# An antibody Fv against an archaeal MoaD/ThiS family protein

The surface that this antibody covered was mostly loop, bordered by short stretches of helix, with aromatic and aliphatic side chains lying among charged ones. It belonged to an archaeal protein of the MoaD/ThiS family, a group of small sulfur carriers with a ubiquitin-like fold. Every structure and every effect on binding described here was predicted by computation, and none was measured.

The target sequence: MITVKVRILTGLKNKVGSDEVTLLFDKPVSIRRVLEAICEKFNLRNEDIFWFNILRPDLRIFVNGVDYLILGGLDAIIEQSCEIVLLGVSHGG

The starting Fv: VH: EVQLLESGGGLVQPGGSLRLSCAASGITSDDKYRMYWVRQAPGKGLEWIGSIIVGFGVYTYYADSAKGRFTISRDNSKNTLYLQMNSLRAEDTAVYYCARMEGTPTEIKELWGQGTLVTVSS VL: DIQMTQSPSSLSASVGDRVTITCQASESVSIYNLAWYQQKPGKAPKLLIYRTSTLQSGVPSRFSGSGSGTDFTLTISSLQPEDFATYYCQQWGEDPSYPWTFGGGTKVEIK

Computed backbone of the complex, before any changes:
Amino acid sequence: MITVKVRILTGLKNKVGSDEVTLLFDKPVSIRRVLEAICEKFNLRNEDIFWFNILRPDLRIFVNGVDYLILGGLDAIIEQSCEIVLLGVSHGG
Amino acid sequence: EVQLLESGGGLVQPGGSLRLSCAASGITSDDKYRMYWVRQAPGKGLEWIGSIIVGFGVYTYYADSAKGRFTISRDNSKNTLYLQMNSLRAEDTAVYYCARMEGTPTEIKELWGQGTLVTVSS
Amino acid sequence: DIQMTQSPSSLSASVGDRVTITCQASESVSIYNLAWYQQKPGKAPKLLIYRTSTLQSGVPSRFSGSGSGTDFTLTISSLQPEDFATYYCQQWGEDPSYPWTFGGGTKVEIK
């Protein structure tokens, strides 16, 4: 079991209604899959997080403090329990 | 039913400047979209030049071949995208297309204009 | 920059033939970022397939795409007269600051 603790900061907090969400996976999953699971859990549309083929340009993702782009982007695989921070930037901080 | 029309192409000398326009007509969502410029030299393939991303701020991005010489801008009141091209070189000779990507992350729709020819020759 | 290499550069085929076009990337490309275009002489390119295998609305089911990593394929199961054109693969950068790159094209000609 892989436990992914997602801290949701500015940008999506009002739509999720929580600062934090915990997701469980029975196998390694991509960062993209974690984001899709958030959409499913909170009944969000894909366009609430994704912008065409990419993450919304005003959002950032850190996995245990490391920028997701350094890890290989949305296809990077989470193999162990971790903390993800989803942060809005530029237009609201 | 958005339609795109490029204009402003023509003959220009090396070192010269030219501004291309891409006018969008029809009913558009101004909410979120990507537009971009692609060029095609005679008898050659396609080359991305740069993009503008609108919806969560406004962001522009350029290919290395365009950086420092080309600028993408827009006029929302006219639904028009511009490509300002400076310091033109012979290798910039091409048909220039504008394209618009819209829709959702899982159902993308893409529209292209007919292109406008830029010829850089002494 | 990610370079996209298409094979073959041209081919001749008859109506009804199965046509396969390959595209090889210099680095791994996400399946979400791979697209195929069709272009006829004097016309703008037309998106056929995005996300490696998703057909654009209105594209006939004889077109299909597959692949992962660095190797991608466009297949036309039964070539029709309107399919004679040049086909391009393209990678859409995941980081918007990365260049979008096209393959060199594959011209499909009537035999």

Residues are numbered sequentially along each chain, without an antibody numbering scheme. In the starting model, the heavy chain lay mainly against target Trp51 and Phe52, while the light chain met target Arg32, Asn53, Ile54 and the region from Leu69 to Asp75. Each step was made on the best design so far, called the template, and compared with it.

## CDR-H1, CDR-L1 and their neighbors

Step 1, heavy Y33G, was expected to reduce affinity. Heavy Tyr33, in CDR-H1, had only grazed target Trp51 and Phe52, yet the glycine variant could not be placed on the target with confidence. So faint a contact hardly explained this, and the ring may instead have supported its own loop. The starting design remained the template.

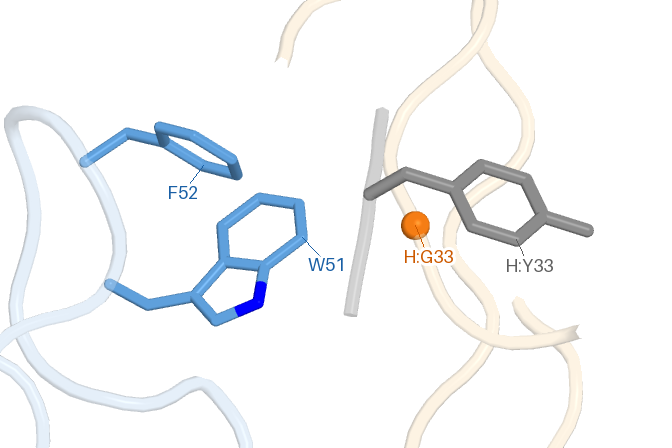
Heavy Y33G, laid onto the earlier pose beside target Trp51 and Phe52, with the old side chain in gray, the new residue in orange and target residues in blue. Each close-up shows one of several predicted models, with close polar atoms joined by dashes; the text goes by what most predictions agree on, which may be fewer bonds.

Step 2 combined heavy Y33L, heavy I108V and light D95S, and the variant was expected to be a weaker binder. Besides replacing the CDR-H1 tyrosine, it shortened heavy Ile108, which had packed against target Phe52, and light Asp95, which had rested on target Leu69. No reliable complex emerged, and the loss could not be assigned to any one change.

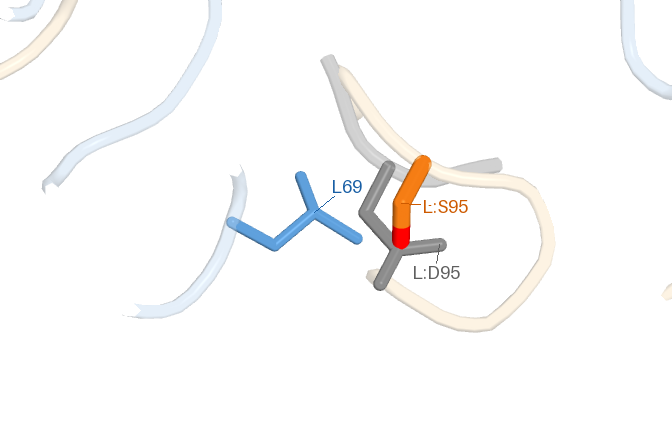
Light D95S and target Leu69.

In step 3, light Y32T was predicted to be damaging. This CDR-L1 tyrosine had lain against target Arg32, and an aromatic face is a good partner for the long, flat-ended arginine side chain. Threonine probably lacked the reach to replace it, although the binding mode was too uncertain to show this.

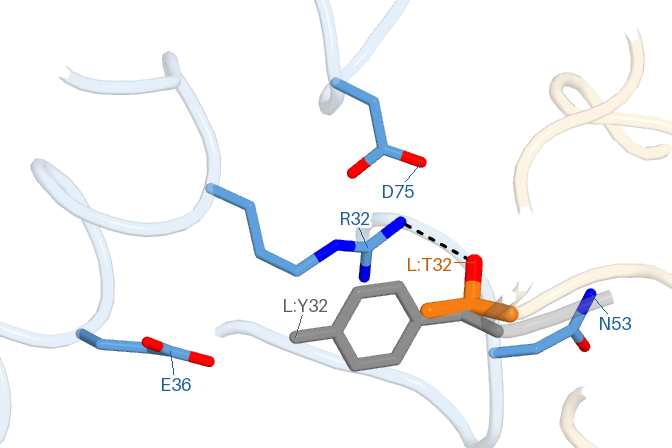
Light Y32T with target Arg32, Glu36, Asn53 and Asp75.

Heavy G57T, light Y32F and light E94F made up step 4, and together they were expected to reduce affinity. In the template, heavy Gly57 just brushed target His91, while light Glu94 packed on target Gly73 and Leu74 and hydrogen-bonded to the Leu74 backbone. A phenylalanine side chain could not make that bond, and at light position 32 it kept the ring but dropped the hydroxyl. With no dependable pose, these effects could not be separated.

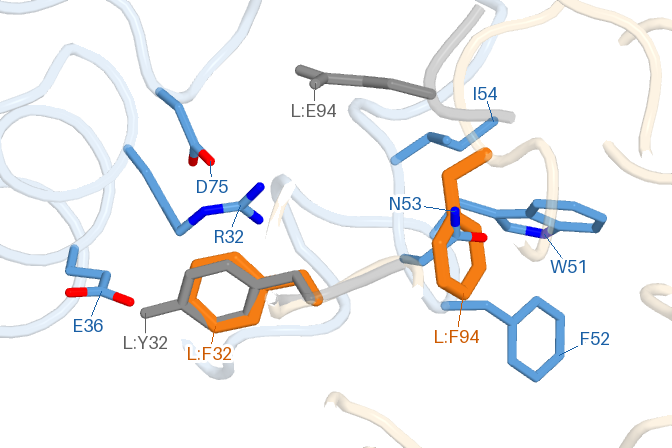
Light E94F and Y32F laid onto the earlier pose, with target residues including Arg32, Asn53, Ile54 and Asp75.

Step 5 made heavy G57H alone, which was predicted to be damaging. The slight contact between this CDR-H2 glycine and target His91 gave way to an ill-defined complex. Both threonine and histidine had now appeared in weaker variants, so the position may have needed glycine's small size or backbone freedom.

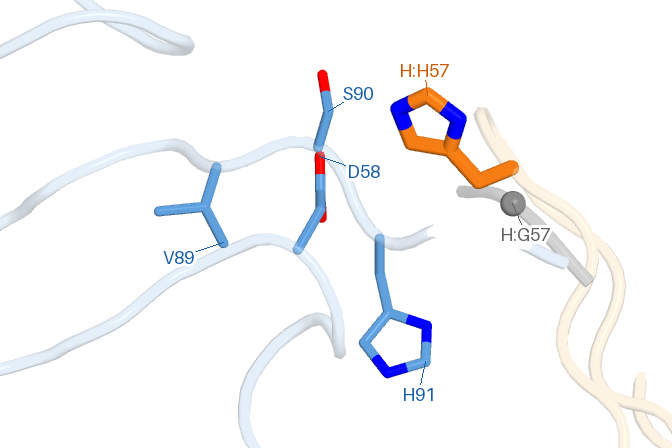
Heavy G57H near target Asp58, Val89, Ser90 and His91.

With heavy Y33S, step 6 gave a variant expected to be a weaker binder. The light touch of the tyrosine on target Trp51 and Phe52 was again replaced by an uncertain pose. Serine offered a hydroxyl without a ring, and taken with the glycine and leucine variants, it suggested that the aromatic bulk mattered.

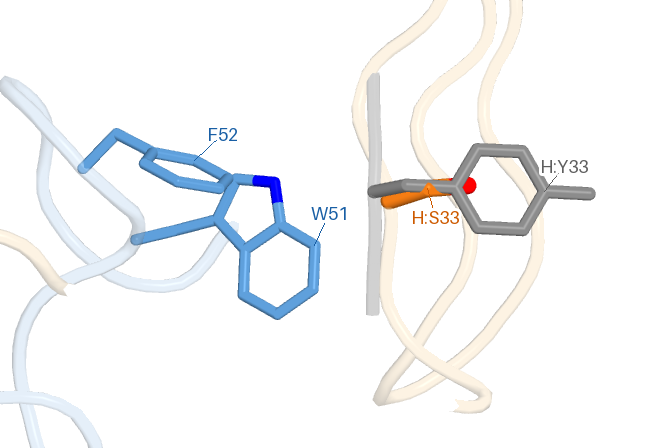
Heavy Y33S beside target Trp51 and Phe52.

## Glycines and proline in the CDR3 loops

Step 7 introduced heavy G103D, a change expected to reduce affinity. Heavy Gly103, in CDR-H3, had sat at the very edge of target Phe52, and the aspartate variant had no well-defined placement. A carboxylate is costly to desolvate beside a hydrophobic ring, though the loop may simply have needed a glycine.

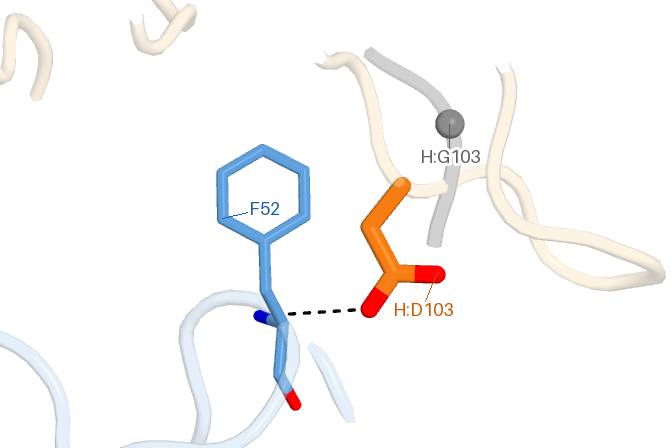
Heavy G103D and target Phe52.

Light P96G, in step 8, was predicted to be damaging. The CDR-L3 proline had packed against target Ile54, and without it the model did not settle on a binding mode. Glycine removes a nonpolar ring and loosens the backbone, either of which could have been responsible.

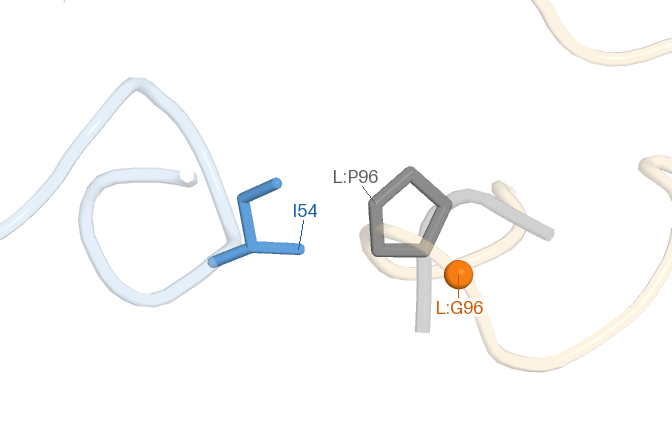
Light P96G laid onto the earlier pose, next to target Ile54.

Step 9 brought together heavy R34S, Y59D and G103K, and the result was expected to be a weaker binder. Heavy Arg34 had packed on target Trp51, and heavy Tyr59 on target Pro57, a common pairing of aromatic and proline rings. Both were shortened, while lysine added bulk and charge near target Phe52. The complex was uncertain, and no single culprit could be named.

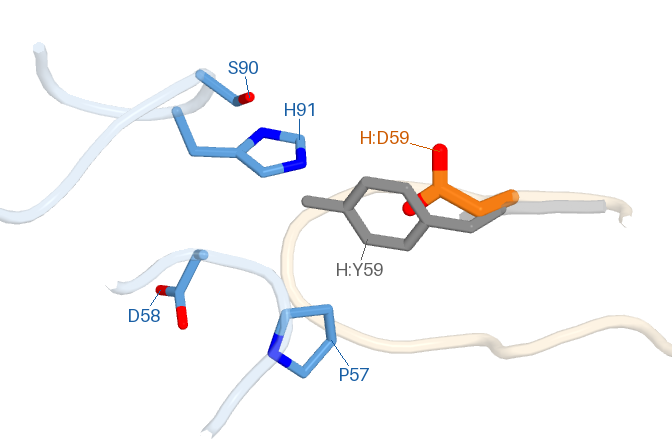
Heavy Y59D laid onto the earlier pose, with target Pro57, Asp58, Ser90 and His91.

In step 10, light G93N was expected to reduce affinity. The backbone of this CDR-L3 glycine had hydrogen-bonded to target Asn53. Asparagine has the same backbone groups, so the lack of a trustworthy pose hinted at a change in loop shape. The template was still the starting design.

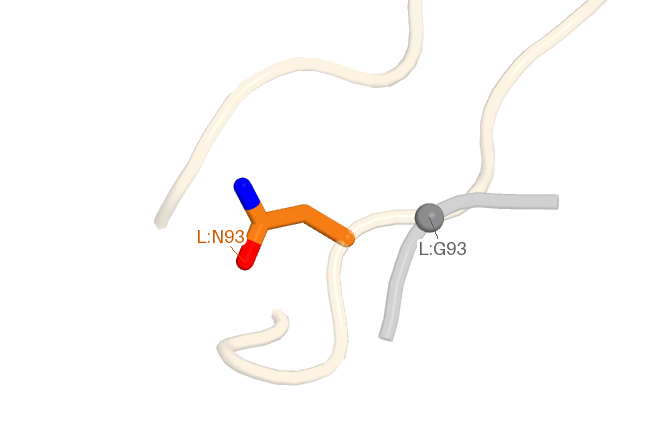
Light G93N, with no target residue close enough to be drawn.

## Around target Trp51

Step 11, heavy R34M, was expected to enhance affinity. Where the CDR-H1 arginine had packed on target Trp51, methionine only skimmed it. Heavy Pro105 also lost its packing on target Asn46 and Phe50, heavy Ile108 left target Phe52, and light Glu94 came near the like charge of target Asp75. These contacts did not explain the gain. Possibly a long, neutral side chain was easier to bury beside the aromatic patch than a charged one. R34M was carried forward in the new template.

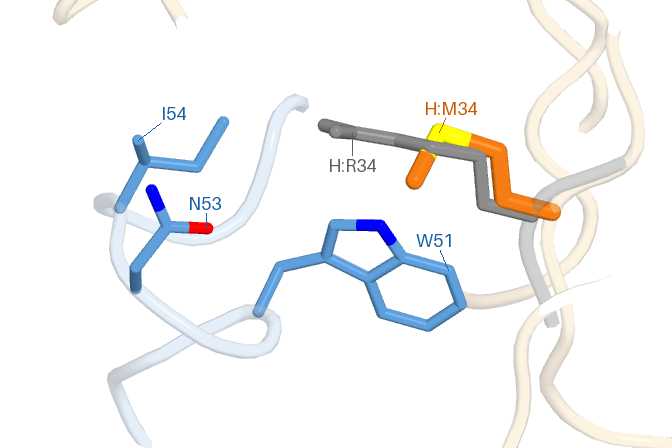
Heavy R34M with target Trp51, Asn53 and Ile54.

Heavy F56L followed in step 12 and was predicted to be severely damaging. The CDR-H2 phenylalanine had packed against target Trp51, Arg56 and Asp58, whereas the leucine variant could not be confidently docked. Leucine is also hydrophobic, which suggested that the site wanted a broad, flat ring.

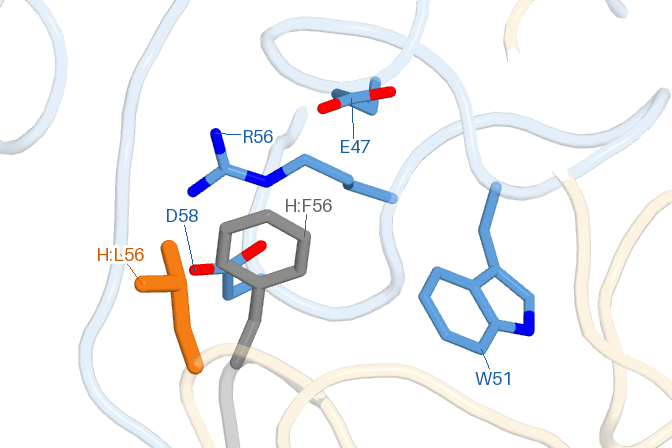
Heavy F56L among target Glu47, Trp51, Arg56 and Asp58.

Step 13 combined heavy F56H, heavy P105W and light Y32M, giving what was expected to be a much weaker binder. It put a smaller, polar ring in place of heavy Phe56, a bulky indole where heavy Pro105 had met target Phe52, and a flexible chain where light Tyr32 had met target Arg32. No convincing pose remained. The result fitted a preference for the original aromatics without isolating either, and the template stayed as it was.

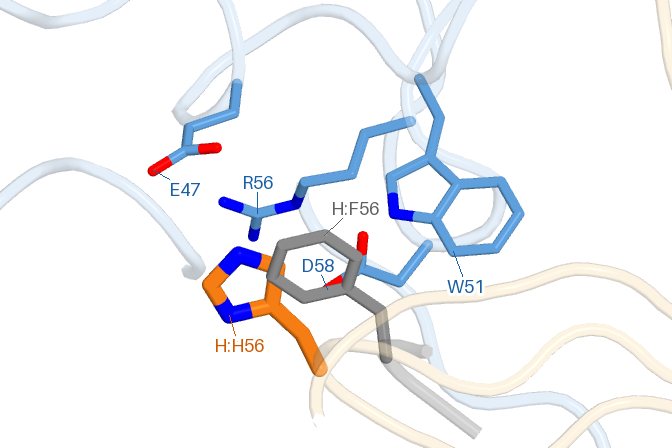
Heavy F56H with target Glu47, Trp51, Arg56 and Asp58.

## CDR-H3 and the target stretch from Glu47 to Asn53

In step 14, heavy P105N was predicted to be advantageous. Proline had offered only packing on target Phe52. The asparagine side chain hydrogen-bonded to target Glu47 and to the backbone of target Phe52 and Asn53, while its own backbone bonded to Glu47 and Asn53. It also packed against those two residues and target Phe50.

Proline has no hydrogen-bond donor, whereas asparagine brings a backbone NH and an amide that can both donate and accept, which probably suited the exposed polar groups of this loop. Light Asn33 lost its hydrogen bond to target Asn53, but light Glu94 gained packing on target Leu74. P105N joined R34M in the template.

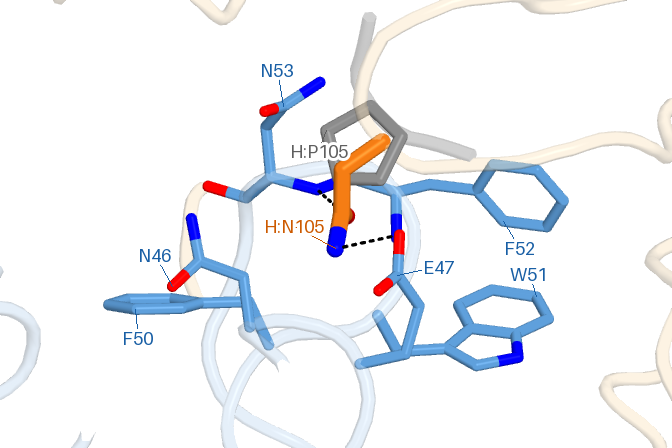
Heavy P105N against target Asn46, Glu47 and Phe50 through Asn53.

Step 15 changed the same position with heavy N105G, which was expected to reduce affinity sharply. The hydrogen-bond network vanished, leaving glycine in marginal contact with target Asn46. Light Asn33 regained its bond to target Asn53, and heavy Met34 and light Trp92 shifted their packing, apparently without making up the loss. Since glycine also has a backbone NH, the asparagine side chain seemed to be what held this arrangement together. The template kept it.

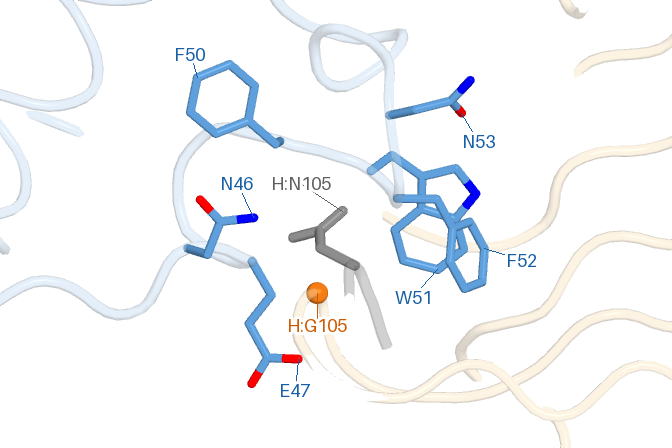
Heavy N105G with target Asn46, Glu47 and Phe50 through Asn53.

## CDR-H2 and CDR-L3 on either flank

Step 16 made heavy G55R, light E94D and light Y98K, and the variant was expected to be a stronger binder. Heavy Gly55 had made no steady contact with the target. The arginine formed a salt bridge with target Asp48, hydrogen-bonded to the backbone of target Glu47 and packed on Glu47 and Trp51, although it also approached the positive charge of target Arg45.

On the other flank, light Asp94 kept the packing and hydrogen bond that glutamate had made with target Leu74. It lost contact with target Gly73, added a backbone-to-backbone bond with target Leu55 and no longer sat close to the negative charge of target Asp75. Light Lys98, like the tyrosine before it, scarcely reached target Leu69.

Elsewhere, heavy Met34 gained packing on target Phe52 and Ile54, and heavy Ile53 on target Pro57, while heavy Phe56 left target Trp51 and light Trp92 lost its packing on target Phe52. Better charge matching on both flanks was a plausible explanation, but none of the changes was tested alone. All three entered the template.

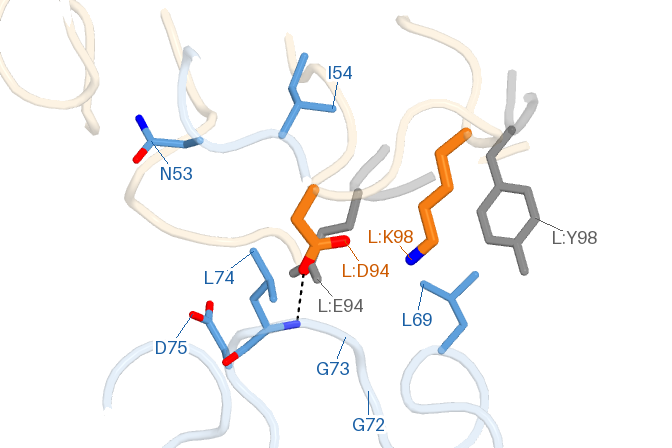
Light E94D and Y98K with target Asn53, Ile54, Leu69 and Gly72 through Asp75.

Light G93V, in step 17, was predicted to be highly damaging. By now the glycine only brushed target Asn53 and Ile54, and valine just brushed Ile54, so the local contacts explained little. Across the interface, however, heavy Arg55 lost its salt bridge to target Asp48 and its bond to the Glu47 backbone, and heavy Met34 left target Ile54. Some new packing appeared, including heavy Phe56 on target Asp58. As with asparagine here, a side chain may have reshaped CDR-L3, in this case perhaps shifting the whole Fv. The change was not kept.

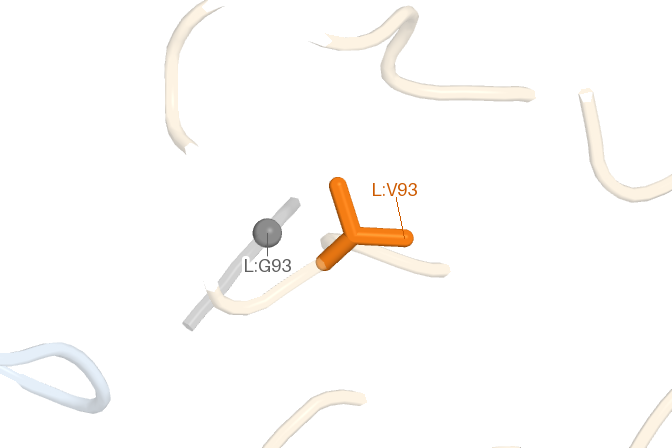
Light G93V, with no target residue near enough to be shown.

## The complete interface

The best design was the template from step 16, carrying heavy R34M, G55R and P105N with light E94D and Y98K. Its interface was modelled with confidence, and it was expected to be a much stronger binder than the starting Fv.

Its sequence: VH: EVQLLESGGGLVQPGGSLRLSCAASGITSDDKYMMYWVRQAPGKGLEWIGSIIVRFGVYTYYADSAKGRFTISRDNSKNTLYLQMNSLRAEDTAVYYCARMEGTNTEIKELWGQGTLVTVSS VL: DIQMTQSPSSLSASVGDRVTITCQASESVSIYNLAWYQQKPGKAPKLLIYRTSTLQSGVPSRFSGSGSGTDFTLTISSLQPEDFATYYCQQWGDDPSKPWTFGGGTKVEIK

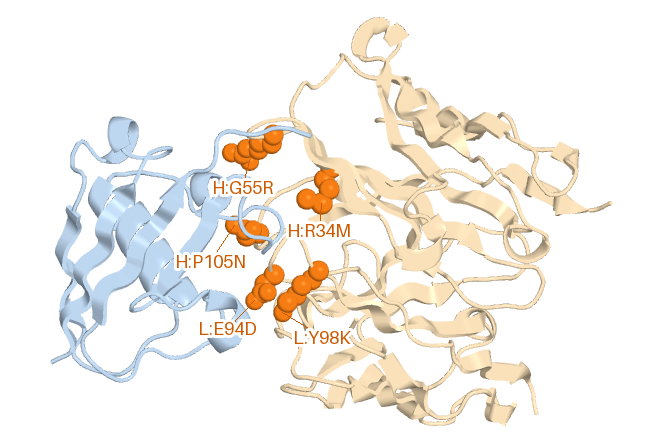
The final complex, with the target in pale blue, the binder in pale orange and the side chains that differ from the start as orange spheres.

## What the predictions favored

At the center, the predictions favored nonpolar side chains against target Trp51, Phe52, Ile54 and Pro57, supplied by heavy Met34, Ile53, Tyr59, Met101 and Ile108 and by light Trp92 and Pro96. They also favored aromatic rings facing the target's arginines, with heavy Phe56 on Arg56 and light Tyr32 on Arg32.

The clearest polar preference was for a compact amide at heavy position 105, bonding to target Glu47 and the loop backbone around Phe52 and Asn53. A long positive side chain at heavy position 55, facing target Asp48, and a short acidic one at light position 94, by target Leu74, were favored only as part of a combined step.

The changes to avoid, on these predictions, were removing the rings of heavy Tyr33 and Phe56 or light Tyr32 and Pro96, stripping the side chain from heavy Asn105, and replacing heavy Gly57, heavy Gly103 or light Gly93. Those glycines and heavy Tyr33 had little contact with the target, but may have helped the loops hold the shapes that fitted it.